Q: The target is the damage-inducible protein DinB from Thermaceae: MIPLETYLATHLGYTVWATRRTLRAVGRLSPEEYGRDLGTGHGSVRGTLEHMLQADWGWYELLAGENPGLEEPPDPTYYAEFGHLETDYQVILARYQQLAGFLVDPELALYFANSQMHVPWLEASIPKWQGVMNIVSHATYHRGQLATSIRHFGHPPLETDLIDYYIELYGQNPNFLAREQQQN

The starting minibinder is: SKEYEIKRTIRQIERLQKRLARVTRELEEAIEAGDKHAAIDAAFFVNLAEFAIQYAKGMLEELQ

The two are predicted to dock like this:
């Protein structure tokens, strides 16, 4: 049986790992490719990343009990420089990674998962495990959009599938399951 | 600009320091009340704020 702490910490680790791979892939785009209007729901690679950035900061603020959020940029061109966007994204990814480190403790993970977070636009509270799963799912959805855009420009996207992350965690030998054997 | 990034980072540290003071009081109150659940919540928020402050101070050092 997979423990709750393993489940939550693993999937926070996944979204950090996958988003960093995606940021590296975007970093190889030209500034013109990064900002080009593709006619998508958020316009461009830049537009999709700005949406993801705002969502991750916003959800973390709610998860962390009104933790200070991301300031509005000084002008509309601030995130036209990918380096500025990546810097602000790495802040929230580091916070997720630290949270995952706390959630490896079974007692803390159980308490955290069942704690409530207030979602203002719902005027309701949800358990924090649902907040974590929403963070992971939302980023995964938009990384799919980014992967399509990057491939459209002729760049191969990085591998960001969840199964690839699990393989990295559990080792490189296809016939070796030492961790599962120890858990038996 | 670099000057904007420095000023913004300082403001973020100040906001985080205010939050740390608030959640530290909440932790102290929860401990006095014997409220284990509230104490665990507040301790999480203390640790999150402390990490965020340390990270922001590292960013400030790199900018200078």
């Amino acid at each position: 049986m997979i423990p709750l702490e393993t489940y939550l910490a693993t999937h926070l680790g996944y979204t950090v790992w996958a988003t960093r791979r995606t940021l590296r892939a975007v970093g190889r785009l030209s500034p013109e490719e990064y900002g080009r209007d593709l006619g998508t729901g958020h316009g461009s690679v830049r537009g999709t990343l700005e949406h993801m950035l705002q969502a991750d900061w916003g959800w973390y603020e709610l998860l962390a009990g009104e933790n200070p959020g991301l300031e509005e940029p000084p002008d509309p061109t601030y995130y036209a420089e990918f380096g500025h966007l990546e810097t602000d994204y790495q802040v929230i990814l580091a916070r997720y990674q630290q949270l995952a480190g706390f959630l490896v403790d079974p007692e803390l993970a159980l308490y955290f998962a069942n704690s409530q977070m207030h979602v203002p636009w719902l005027e309701a509270s949800i358990p924090k495990w649902q907040g974590v799963m929403n963070i992971v799912s939302h980023a995964t959805y938009h990384r799919g959009q980014l992967a399509t855009s990057i491939r459209h420009f002729g760049h191969p996207p990085l591998e960001t599938d969840l199964i690839d992350y699990y393989i990295e965690l559990y080792g490189q030998n296809p016939n070796f399951l030492a961790r599962e054997q120890q858990q038996n | 600009s670099k000057e904007y990034e420095i000023k913004r980072t300082i403001r973020q540290i100040e906001r985080l320091q205010k939050r740390l003071a608030r959640v530290t009081r909440e932790l102290e109150e929860a401990i006095e009340a014997g409220d284990k659940h509230a104490a665990i919540d507040a301790a999480f928020f203390v640790n999150l704020a402390e990490f965020a402050i340390q990270y922001a101070k590292g960013m400030l050092e790199e900018l200078q």

A: All structures and binding effects here are computed predictions, not laboratory measurements.

Q: What happens in the first step, Arg11→Val in the binder's first helix with Ile40→Leu in its second?

A: The design ranks lower and cannot be placed reliably on the target. Originally, Arg11 forms a salt bridge with the target's Glu71, and Ile40 rests against the target's Tyr111. Valine cannot make that bridge, but either mutation could be responsible.

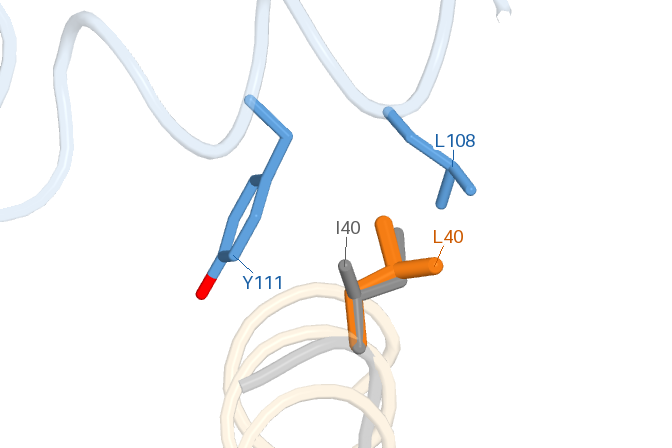
Ile40→Leu near the target's Leu108 and Tyr111, overlaid on the earlier pose, with the old side chain gray, the new one orange and target residues blue. Dashes in these pictures mark polar contacts in a single prediction; the description keeps to bonds found in a majority of the models.

Q: How about Arg19→Gln with Ala52→Val?

A: This pair is predicted to impair binding, and its placement is uncertain. Arg19 lies along the target's Gly65 to Pro68 loop, hydrogen bonding to Asn67 and the backbone of Ala64 and Gly65. The shorter, neutral glutamine may not hold that network, though valine also adds bulk where Ala52 grazes the target's Arg95.

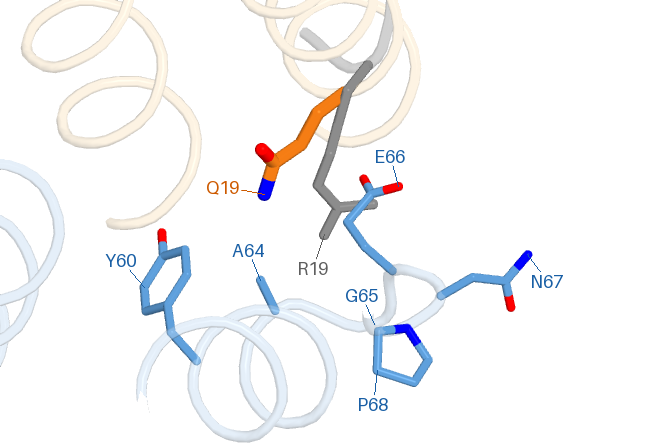
Arg19→Gln beside the target's Tyr60 and Ala64 to Pro68.

Q: What does Asp41→Glu do in the second helix?

A: The ranking is essentially unchanged, so the starting design stays. Aspartate touches the target's Tyr111, whereas the longer glutamate finds no stable partner. The binder's His37 also loses its backbone hydrogen bond to Tyr111, suggesting neither contact is critical.

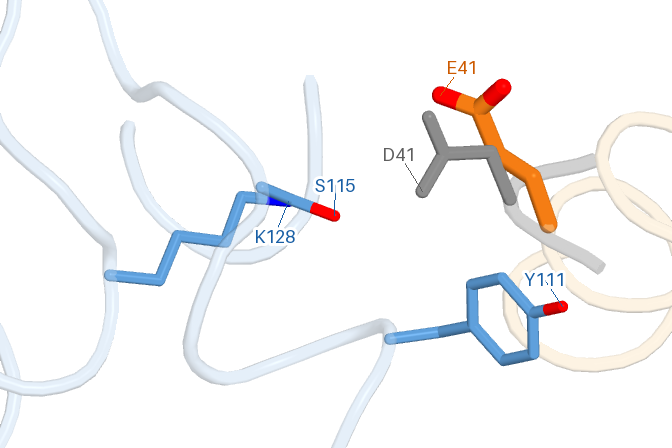
Asp41→Glu with the target's Tyr111, Ser115 and Lys128.

Q: And Leu16→Tyr together with Asp41→Phe?

A: The variant ranks lower, with no dependable binding position. Leu16 sits against the target's Pro68, and Asp41 against Tyr111. Either large ring might crowd its site.

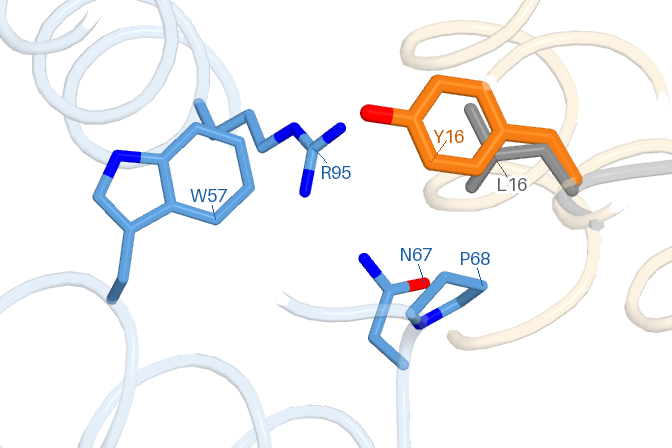
Leu16→Tyr overlaid on the earlier pose, near the target's Trp57, Asn67, Pro68 and Arg95.

Q: Does Glu5→Phe, early in the first helix, make a difference?

A: Predicted binding stays about the same, and the mutation is not kept. A hydrogen bond to the target's His84 gives way to ring contact with Thr87, while the binder's Arg8 loses its hydrogen bond to Tyr78. Gains and losses may cancel.

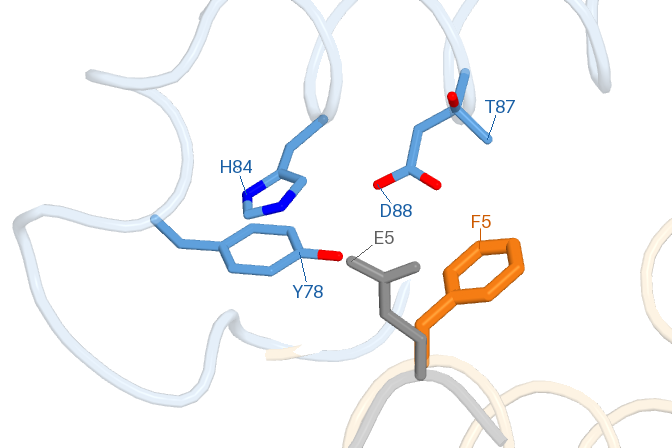
Glu5→Phe among the target's Tyr78, His84, Thr87 and Asp88.

Q: What about Arg11→Lys alone?

A: It is predicted to impair binding, and the model no longer settles on an arrangement. Lysine keeps the charge but lacks arginine's reach and broad hydrogen-bonding tip, which may matter for pairing with the target's Glu71. That fits the earlier valine result too.

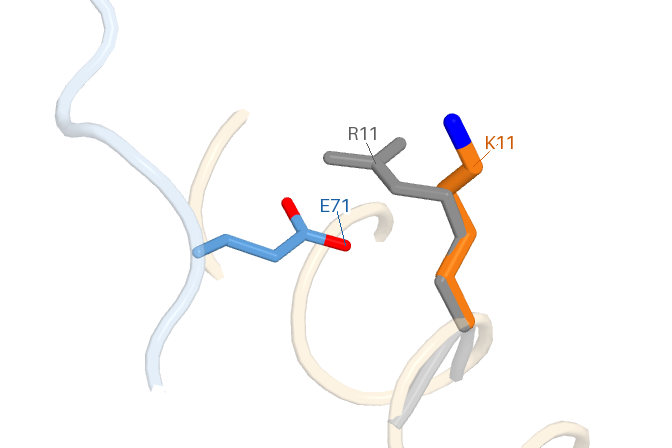
Arg11→Lys overlaid on the earlier pose, beside the target's Glu71.

Q: How does Arg22→Ala fare with Phe51→Ile?

A: It ranks lower, without a trustworthy docking. Arg22 only brushes the target's Gly65 and Glu66, while Phe51 lies across Ala94, Arg95 and Gln98 on a target helix. Losing the ring seems the likelier cause, but this step cannot separate the two.

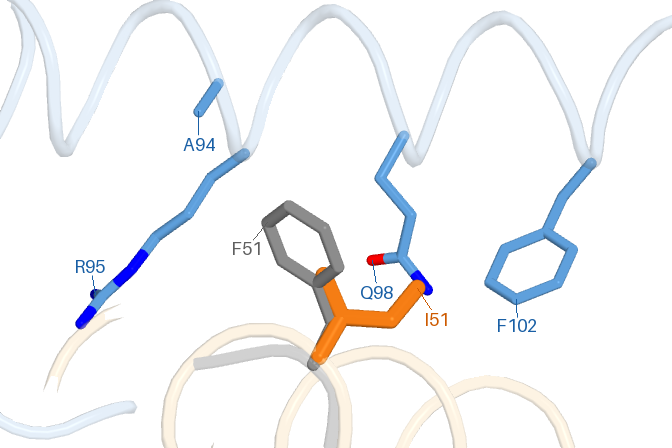
Phe51→Ile overlaid on the earlier pose, with the target's Ala94, Arg95, Gln98 and Phe102.

Q: And Phe51→Lys by itself?

A: Binding is predicted to be impaired, and the placement is again unresolved. A flexible, charged chain replaces the flat ring, close to the target's positive Arg95. Alongside the isoleucine variant, this suggests the patch prefers a broad, nonpolar partner.

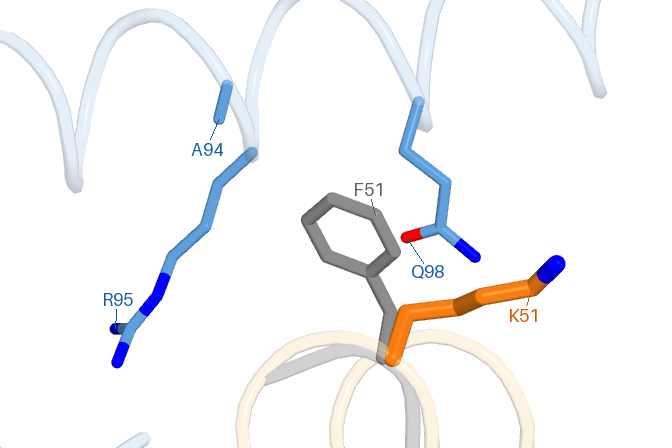
Phe51→Lys overlaid on the earlier pose, facing the target's Ala94, Arg95 and Gln98.

Q: What comes of His37→Arg with Phe45→Arg, both in the second helix?

A: The design ranks much higher and becomes the best design so far. Arg37 still leans on the target's Tyr111, without the backbone hydrogen bond. Arg45 keeps phenylalanine's contact with Ala64 but not Gly65.

Elsewhere, the binder's Arg19 gains salt bridges to Glu61 and Glu66, and its Asp41 gains one to Lys128. Its Arg8 and Arg11 let go of Glu71, and its Arg15 leaves Pro68. Better charge pairing may explain the gain, though neither mutation can be credited alone.

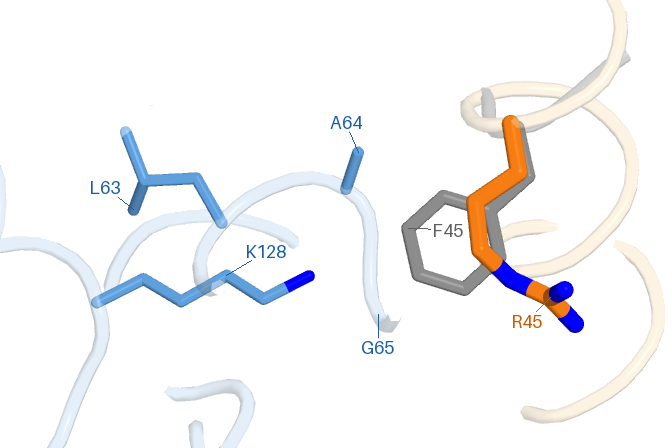
Phe45→Arg near the target's Leu63, Ala64, Gly65 and Lys128.

Q: On that background, what do Phe51→Ile and Tyr55→Glu do?

A: They rank far lower than the best design so far. Of the ring's partners on the target, Ile51 keeps only Gln98. Glu55 trades tyrosine's contact with Val91 and Ala94 for a salt bridge to Arg95 and a hydrogen bond to Gln98. The new polar links apparently cannot make up for the lost aromatic cover.

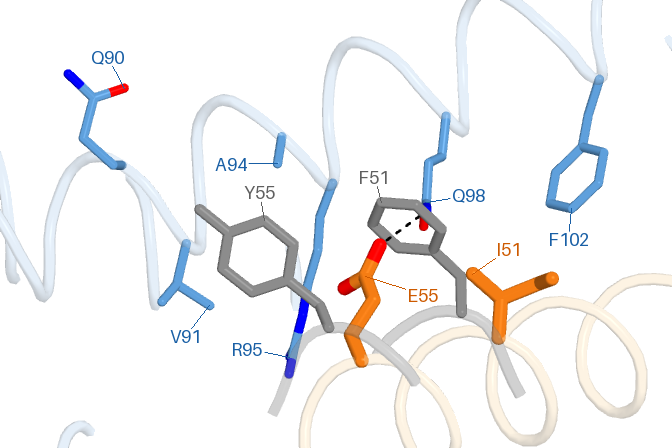
Tyr55→Glu and Phe51→Ile along the target's Val91, Ala94, Arg95 and Gln98.

Q: What about Glu5→Gln with Phe44→Leu?

A: These are predicted to improve binding, and both are carried forward. Glu5 only skims the target's Tyr78 and His84, whereas Gln5 hydrogen bonds to Tyr78, as the binder's Arg8 stops doing so. Leu44 keeps nonpolar contact with the target's Phe102 and Phe112 but loses Leu99. The binder's Tyr4, Arg8 and Arg11 also engage Glu71. Which mutation helps is unclear.

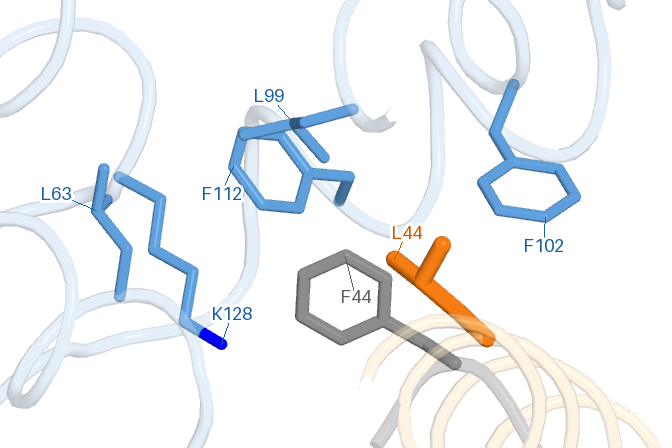
Phe44→Leu among the target's Leu99, Phe102 and Phe112.

Q: How do Leu44→Ala and Ala52→Asn compare?

A: They rank lower than the best design so far. Ala44 touches the target's Phe102 but no longer Phe112. Asn52 adds hydrogen bonds to Tyr60, Asn67 and Arg95, while the binder's Phe51 loses Arg95. The reduced nonpolar contact may outweigh those bonds.

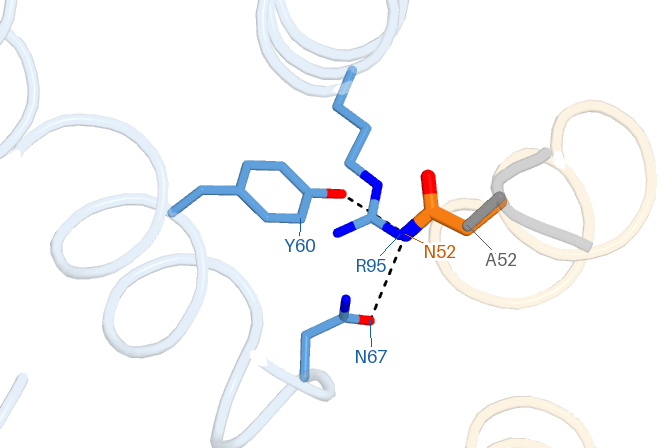
Ala52→Asn with the target's Tyr60, Asn67 and Arg95.

Q: And Ala52→Ile with Tyr55→Lys?

A: This pair is predicted to impair binding severely. Neither new side chain holds a lasting contact, so tyrosine's cover of the target's Val91 and Ala94 is gone. The binder's Leu48 also leaves Leu99, its Phe51 leaves Arg95, and its Tyr4 loses the hydrogen bond to Glu71. Added bulk at 52, the missing ring at 55, or both may unseat the helix.

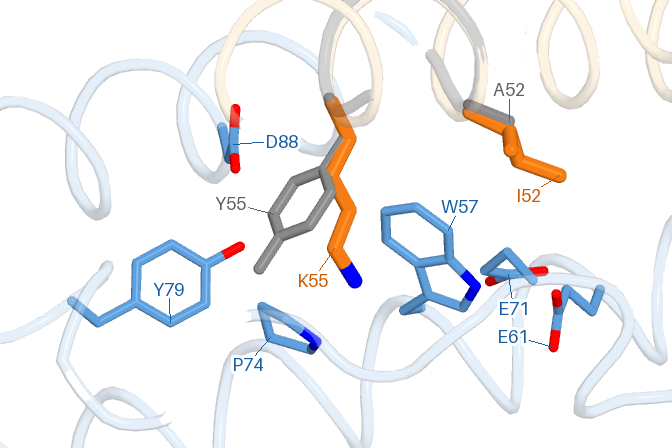
Tyr55→Lys and Ala52→Ile, with the old binder overlaid on the new pose, near the target's Trp57, Glu61, Glu71, Pro74, Tyr79 and Asp88.

Q: What is the effect of Ile6→Arg with Leu44→Val?

A: The design ranks lower. Position 6 has no regular target contact either way. Valine, like alanine, reaches the target's Phe102 but not Phe112, and the binder's Tyr4 and Arg19 lose Glu71 and Asn67, respectively. Too short a side chain at 44 is plausible, though Arg6 could act indirectly.

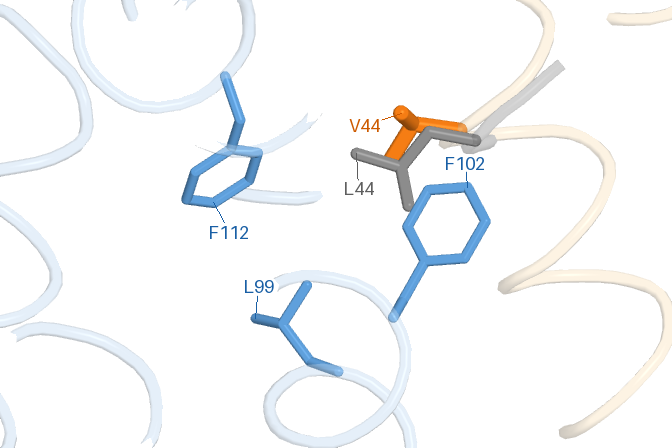
Leu44→Val beside the target's Leu99, Phe102 and Phe112.

Q: What does Thr9→Val do in the first helix?

A: It ranks much higher and is kept. Neither residue contacts the target consistently, so direct contacts do not explain this. Replacing a hydroxyl with a methyl group may alter how the helix sits. The binder's Tyr4 moves from the target's Glu71 and Pro74 to hydrogen bond with the backbone of Asp75. Its Arg8 bonds to the backbone of Glu72, and its Gln5 releases Tyr78.

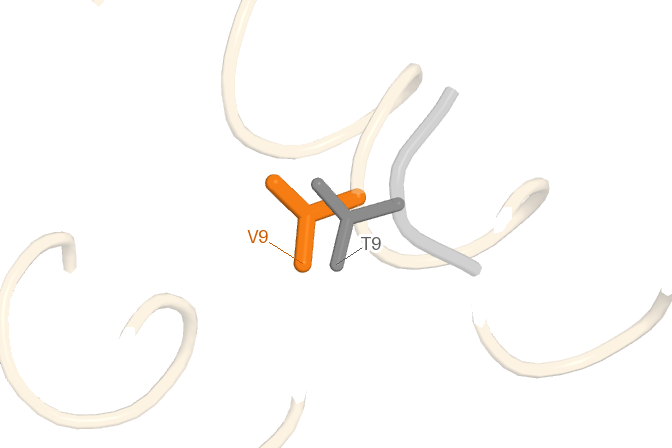
Thr9→Val, with no target residue close enough to draw.

Q: Which design is best overall?

A: The one carrying Glu5→Gln, Thr9→Val, His37→Arg, Phe44→Leu and Phe45→Arg. It ranks far higher than the start, with a confidently predicted interface: SKEYQIKRVIRQIERLQKRLARVTRELEEAIEAGDKRAAIDAALRVNLAEFAIQYAKGMLEELQ

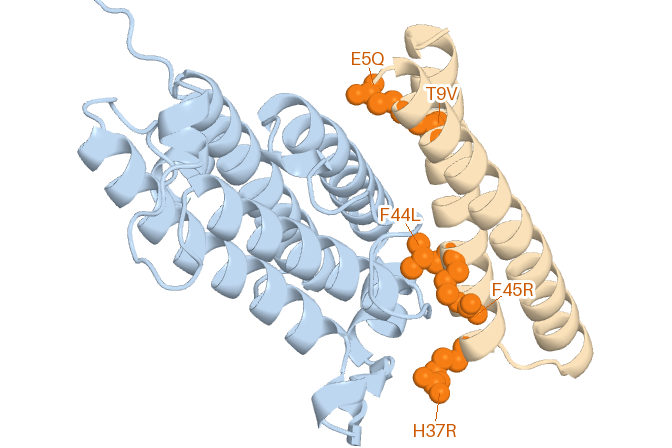
The final complex, with the target pale blue, the binder pale orange and side chains that differ from the start as orange spheres.

Q: What does this target want from a binder?

A: On the first helix, the predictions favor arginines facing acidic target residues: Arg8 with Asp88, Arg11 and Arg15 with Glu72, Arg19 with Glu61, Glu66 and Glu71, and Arg22 with Glu66. Tyr4 meets the target's Asp75 and Tyr78, and valine is preferred to threonine at binder position 9.

On the second helix, they favor a nonpolar face: Leu44 and Leu48 against the target's Leu99 and Phe102, with Leu44 also reaching Phe112, and the rings of Phe51 and Tyr55 over Val91, Ala94, Arg95 and Gln98. Around it, the binder's Arg37 and Arg45, favored as a pair, touch Tyr111 and Ala64, while its Lys36 and Asp41 pair with Glu107 and Lys128.

They argue against lysine at binder positions 11 and 51. With less certainty, since these mutations come in pairs, they also disfavor shortening Arg19 or Leu44, enlarging Ala52, and replacing Tyr55 with a charged residue.